# Reading a minibinder's interface with a thioredoxin-like fold

The target is a bacterial thioredoxin-like fold domain-containing protein.

Target sequence: MTRIRLFTHPICQGCTEALALVEQLARSEPALEVEVISLATPRGRTMAQEAGVVVVPTLVVDGERFVGVPSWEELCTLVQRASRSGGAA

Starting binder sequence: SSSDEEKLEKYKKIVRMLEEYLKNGLKIKSGGFSEKQVKLFEKSFPNEEEAREAYEIAKKAIKELEES

Predicted complex (target, then binder):
């Protein structure tokens, strides 16, 4: 199982687009788990600080990070790298 | 200062959004939010406790900025 953490904020430009892309991928990849983390909450701010996230949207997958809104291809590549590392049997 | 005024405006917007979200049982009926924005709110604040917590933090920030 691969977990995508999407760091967001309610008034963030691009966060709705990033969420839509991630959810589209999760529909085609049932082993993906999507976690949305809002910097508008204390827990979300703490998680962002611990992950070194200062800009939203940011995607974090197995320690890999993408800042901003990815293209579809960039998102797929990010997830494929994480999934292949975790054993593709 | 002008930086404080921009912060105040952003927090007021967040409070307005959360007030509607909380009043409608964690749903957004109307008021200029797209379906994608509604989805983001539901994913960001999946229960009343998290939404209420964010709301109180934003209200406190407004009060402090107005008193400074």
């Amino acid at each position: 199982m691969t977990r995508i953490r999407l760091f967001t904020h309610p008034i963030c430009q691009g966060c709705t687009e990033a969420l839509a892309l991630v959810e589209q991928l999760a529909r085609s990849e049932p082993a993906l788990e999507v976690e949305v983390i809002s910097l508008a909450t204390p827990r979300g701010r703490t998680m962002a600080q611990e992950a070194g996230v200062v800009v939203v949207p940011t995607l974090v997958v197995d320690g890999e990070r993408f800042v901003g809104v990815p293209s579809w291809e960039e998102l797929c590549t990010l997830v494929q790298r994480a999934s292949r590392s975790g054993g593709a049997a | 200062s002008s930086s404080d005024e921009e912060k105040l405006e952003k927090y007021k917007k967040i409070v307005r959004m959360l007030e509607e979200y909380l009043k409608n049982g964690l749903k957004i009926k109307s008021g200029g939010f797209s379906e994608k924005q509604v989805k983001l709110f539901e994913k960001s604040f999946p229960n009343e406790e998290e939404a209420r917590e964010a709301y109180e933090i934003a209200k406190k920030a407004i009060k402090e900025l107005e008193e400074s």

Every structure and outcome here is predicted by a model, not measured in an experiment.

## Helix 2 and its neighbours

The first mutant combines K36S and K43F in binder helix 2. K36 rests on target T16, while K43 forms a salt bridge with target E23 and touches V36. Is binding stronger or weaker?

Prediction: Much weaker. No reliable bound arrangement emerges. Losing the salt bridge may matter, but the two changes cannot be separated.

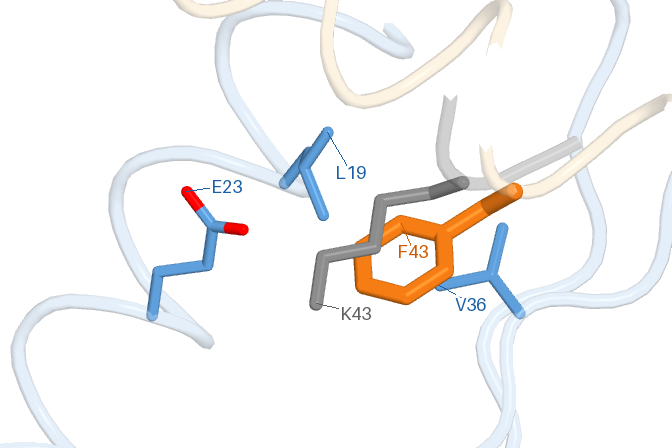
K43F near target L19, E23 and V36, with the old side chain gray, the new one orange and target residues blue. The close-ups each come from a single predicted structure, whose polar contacts are dashed; the text follows the consensus of the predictions, so the two can differ.

Next come F41G and S44Y, also in helix 2. F41 lies against target P10, and S44 grazes target T8, V36 and S38. In a word or two, what happens to binding?

Prediction: Steep decline. The binder cannot be placed with confidence. Glycine may loosen the helix, or tyrosine may crowd the interface.

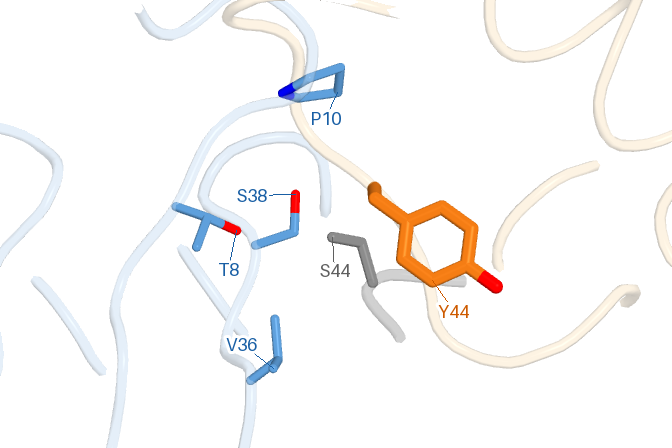
S44Y, overlaid on the earlier design's pose, near target T8, P10, V36 and S38.

S44L replaces the same lightly touching serine, while E48S alters a helix 3 residue with no steady target contact. Does the pair weaken or strengthen binding?

Prediction: Weakens it greatly. No convincing complex forms. Position 44 may have little room, although neither larger residue is tested alone.

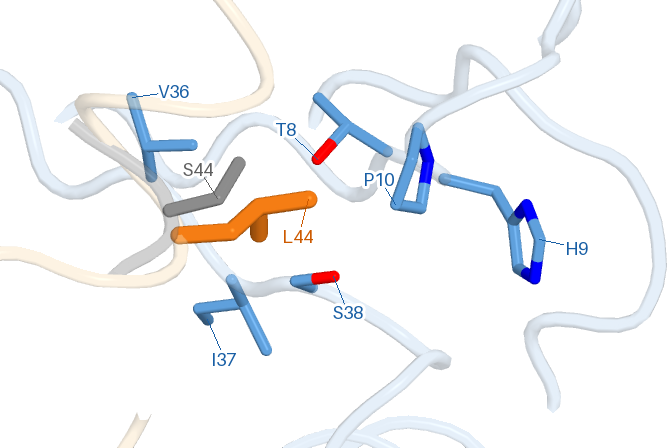
S44L, overlaid on the earlier design's pose, near target T8, H9, P10 and V36 to S38.

K13T changes a helix 1 residue with no lasting target contact, and E53I changes a helix 3 residue resting on target P42. Is this mutant an improvement over the running best?

Prediction: No, a large step backward. Its placement is uncertain. Both new residues branch near the backbone, which may strain their helices.

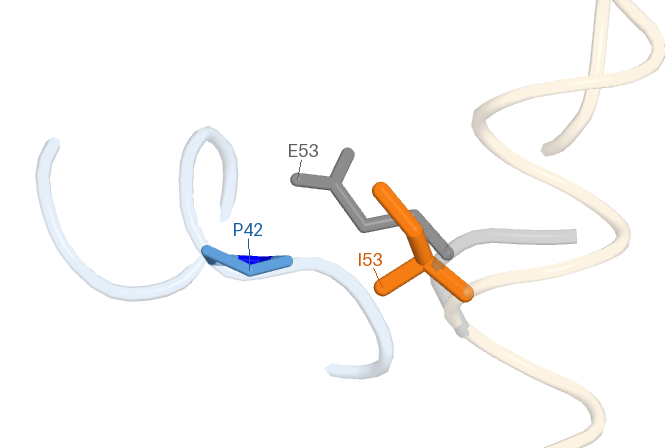
E53I beside target P42.

I14V shortens a helix 1 side chain touching target I11. It comes with K43R, which replaces the lysine against target E23 and V36. Do they strengthen or weaken the complex?

Prediction: They strengthen it, and both enter the running best. Binder V14 touches target P10. Binder R43 retains the E23 salt bridge and V36 contact, adds packing against target L19, and hydrogen-bonds to the backbone of target V34. Arginine's broad, donor-rich tip plausibly serves several partners at once, though either change could supply the gain.

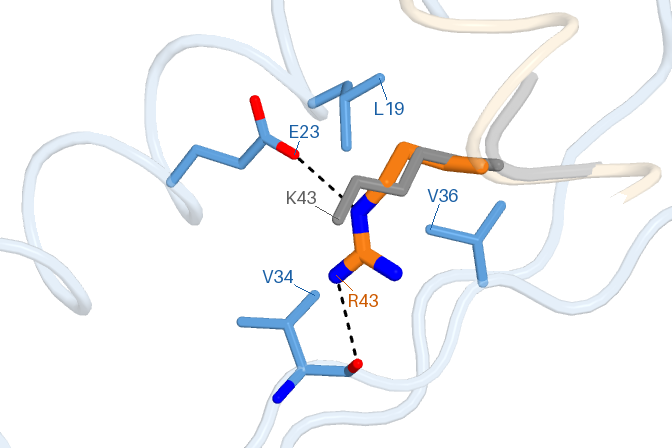
K43R among target L19, E23, V34 and V36.

K39Y replaces a helix 2 lysine that lies against target L19 and forms its own salt bridge with E23. Which word fits the binding: stronger or weaker?

Prediction: Weaker, by a wide margin. Tyrosine still touches both target residues, but the salt bridge is gone. Packing apparently cannot substitute for positive charge here.

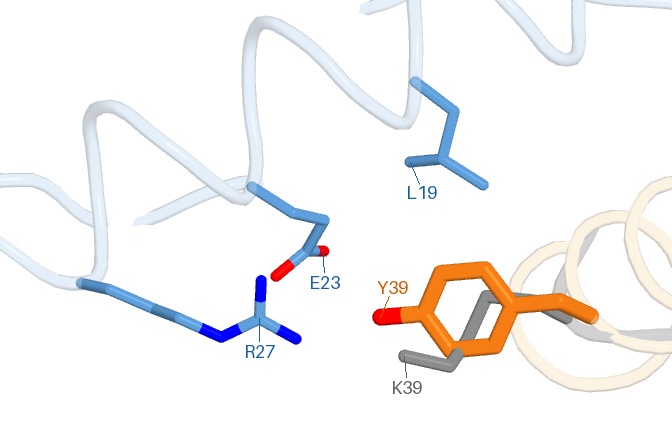
K39Y near target L19, E23 and R27.

Q37D puts a shorter, acidic residue at a helix 2 position that only brushes target T16. What verdict describes the effect on binding?

Prediction: Improvement. D37 is carried forward. It still just brushes T16, and binder K39 loses its packing against target L19, so the contacts do not explain the gain.

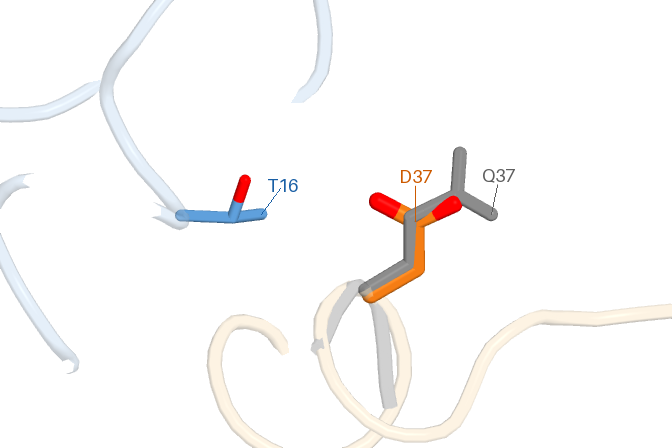
Q37D beside target T16.

## Contacts along helices 1 and 2

Y11A removes a helix 1 ring that lies against target H9 and I11. Does it weaken or strengthen binding?

Prediction: Weakens it sharply. Alanine makes no steady contact. Binder V14 shifts from target P10 to I11, and binder L40 picks up target C15, but these adjustments seem unable to replace the ring's broad surface.

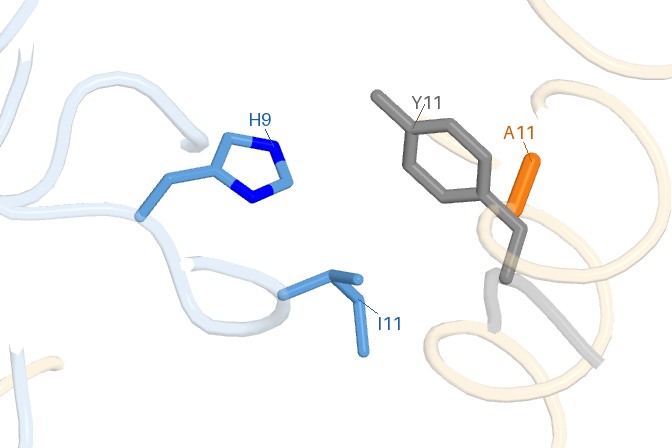
Y11A beside target H9 and I11.

R43V replaces the binder arginine that engages target E23, V36 and the V34 backbone. Does this mutant improve on the running best?

Prediction: No, it falls far behind. Valine keeps only the V36 contact, and binder F45 loses target S38. A short hydrocarbon can supply neither salt bridge nor hydrogen bond, which likely explains the drop.

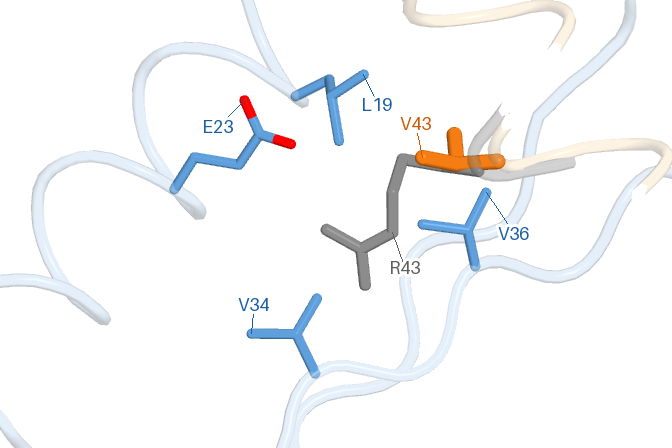
R43V among target L19, E23, V34 and V36.

V14W puts a large ring system where the binder's valine meets target P10. Does it strengthen or weaken the complex?

Prediction: Weakens it substantially. Tryptophan still touches P10, but binder F45 loses target S38. The bulk may nudge the binder out of its close fit.

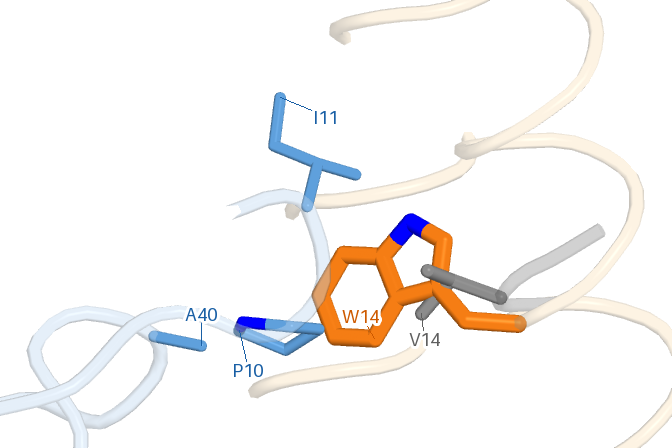
V14W near target P10, I11 and A40.

V14L adds just one carbon at that same contact with target P10. Is binding stronger or weaker?

Prediction: Much weaker. Leucine reaches both target P10 and I11, and binder L40 gains target C15. However, binder Y11 loses target H9, and binder F45 loses target S38. Extra contact at one position appears to cost its neighbours their fit.

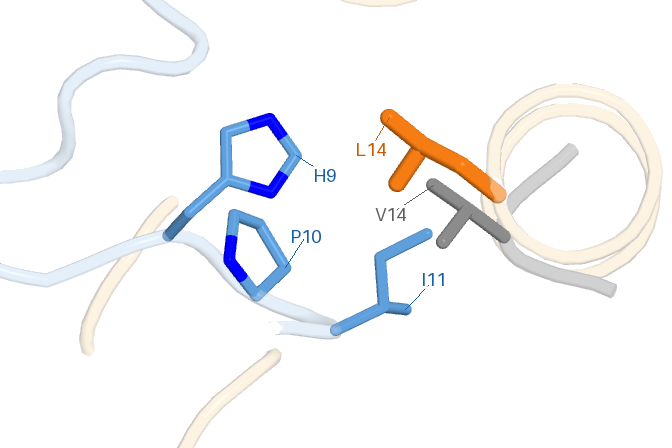
V14L near target H9, P10 and I11.

K10I and K36Q replace two binder lysines, which rest on target I11 and T16 respectively. How would you briefly describe the consequence for binding?

Prediction: A large decline. No dependable docking is found. Either lysine's long chain or charge could matter; the pair cannot tell us which.

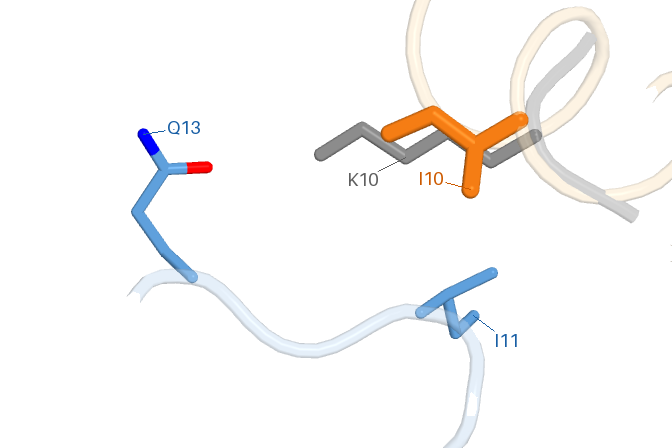
K10I near target I11 and Q13.

## Around the loop between helices 2 and 3

F41P in helix 2 accompanies E50W in helix 3. In the running best, F41 has no steady target contact, and E50 skims target T41 and R43. Do these changes weaken or strengthen binding?

Prediction: They weaken it severely. The bound position is unresolved. Proline may disrupt the helix, while tryptophan adds bulk and removes a negative charge near the target's arginine.

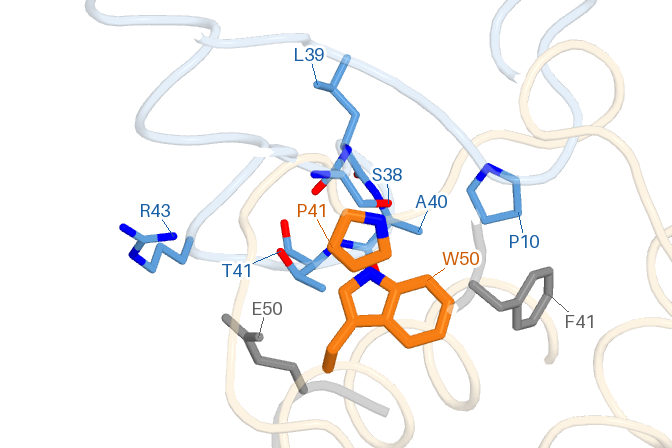
E50W and F41P, overlaid on the earlier design's pose, near target P10, S38 to T41, and R43.

L40Y enlarges a helix 2 residue nestled against target T8, T16 and L19, while E53N changes a contact with target P42. Is this mutant better than the running best?

Prediction: No, it is far worse. Binder Y40 keeps those contacts, adds target C15, and hydrogen-bonds to target T8 and the H9 backbone. Binder N53 still touches P42, while binder K39 now sits near the like-charged target R27. Repulsion, burial of the hydroxyl or loss of E53's charge could outweigh the new bonds.

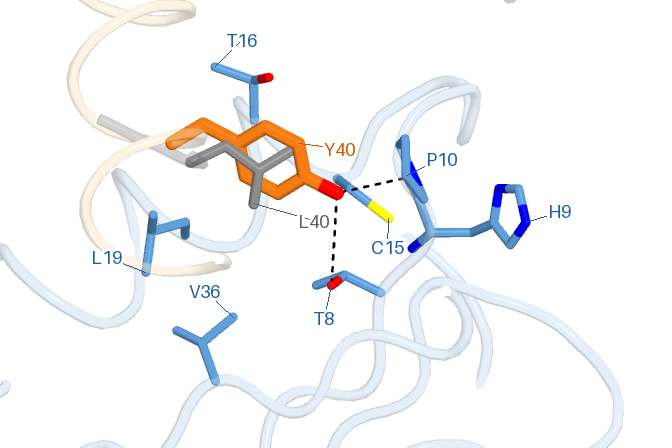
L40Y among target T8, H9, P10, C15, T16, L19 and V36.

F45A trims the binder loop residue that touches target P10, S38, A40 and T41. Does it strengthen or weaken the complex?

Prediction: Weakens it greatly. This change alone leaves no credible bound arrangement, suggesting that the ring anchors the loop to the target.

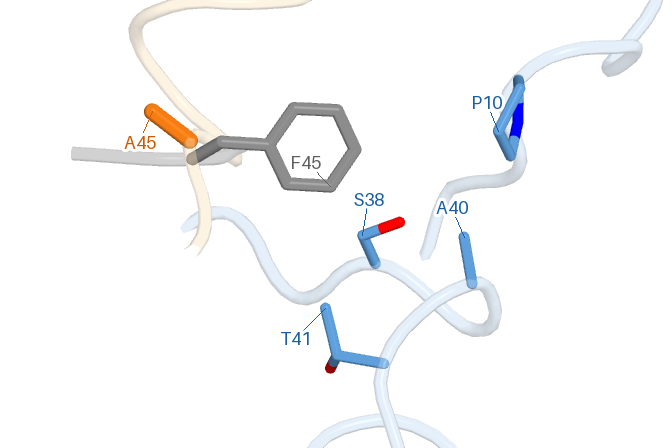
F45A among target P10, S38, A40 and T41.

## Across the three helices

V14I and D37E each add a carbon, at binder positions that respectively rest on target P10 and graze target T16. Stronger binding, or weaker?

Prediction: Weaker. Binder I14 touches target I11 instead of P10, and E37 still grazes T16. Binder L40 gains target C15, while F45 loses target S38. That loss accompanies every enlargement of V14, hinting at crowding, though D37E may contribute.

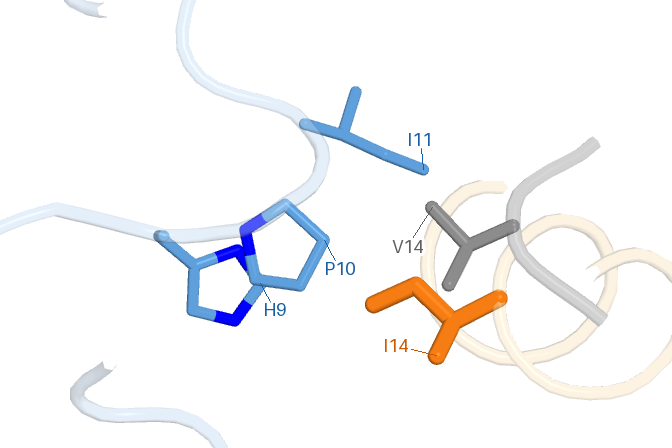
V14I near target H9, P10 and I11.

I57D puts an acid in helix 3 where isoleucine lies against target T41. In a word or two, what is the effect on binding?

Prediction: Large improvement. D57 joins the running best. It touches target A40 and forms a salt bridge with target R45. The likely advantage is a charge pairing that isoleucine cannot offer.

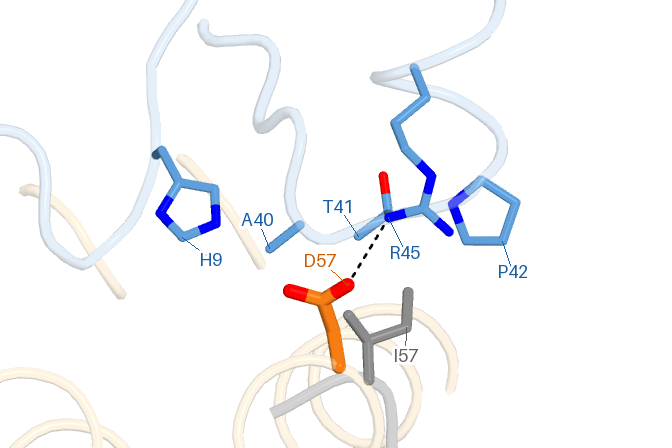
I57D near target H9, A40, T41, P42 and R45.

S2L alters the binder's N-terminal loop, where serine has no steady target contact. It comes with F41I, replacing a ring that touches target P10 in the current running best. Does the pair weaken or strengthen binding?

Prediction: Strengthens it, and both changes are kept. Binder L2 only brushes target I11, and I41 makes no steady contact. The contacts offer little explanation, and neither change is isolated.

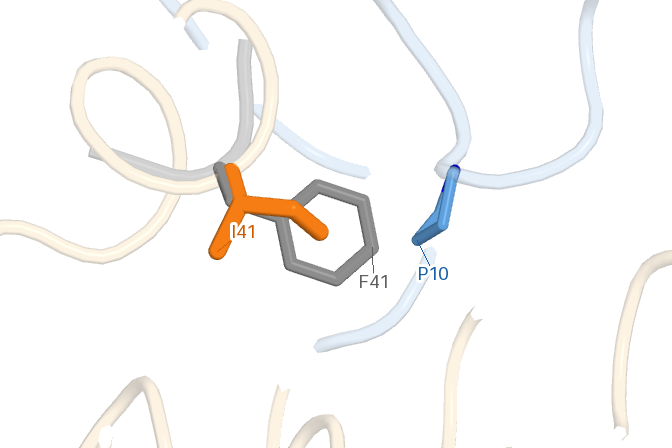
F41I beside target P10.

## What this target wants from a binder

The best design overall carries S2L, I14V, Q37D, F41I, K43R and I57D, and is predicted to bind far better than the starting design.

Final binder sequence: SLSDEEKLEKYKKVVRMLEEYLKNGLKIKSGGFSEKDVKLIERSFPNEEEAREAYEDAKKAIKELEES

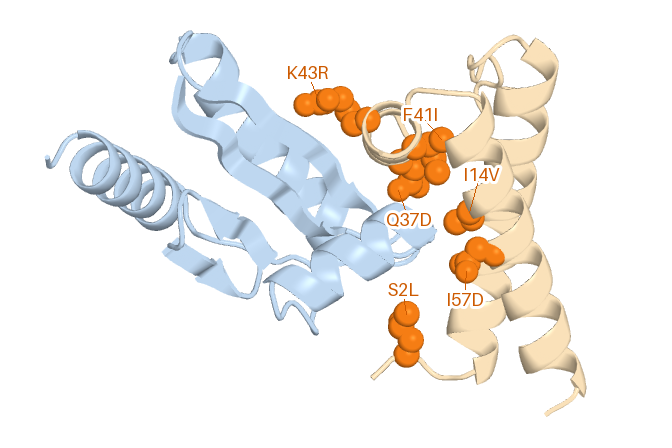
The final complex, with the target pale blue, the binder pale orange and side chains that differ from the start as orange spheres.

The predictions favor aromatic anchors on the binder: Y11 against target H9 and I11, and F45 against target P10, S38, A40 and T41. They also favor a compact valine at binder position 14, beside target P10. Binder L40 covers target T8, C15, T16 and L19. Binder K10, K36 and E53 add packing against target I11, T16 and P42 respectively, although these three and L40 are changed only in pairs.

Around that core, the predictions favor complementary charges: binder K39 and R43 facing target E23, and binder D57 facing target R45. Aspartate is also preferred to glutamine at binder position 37, for reasons the contacts leave open.

They disfavor trimming the aromatic anchors, enlarging V14 or removing the positive charges facing target E23. With less certainty, because the evidence comes from paired changes, they also disfavor bulkier residues at binder positions 40 and 44, and glycine or proline at 41.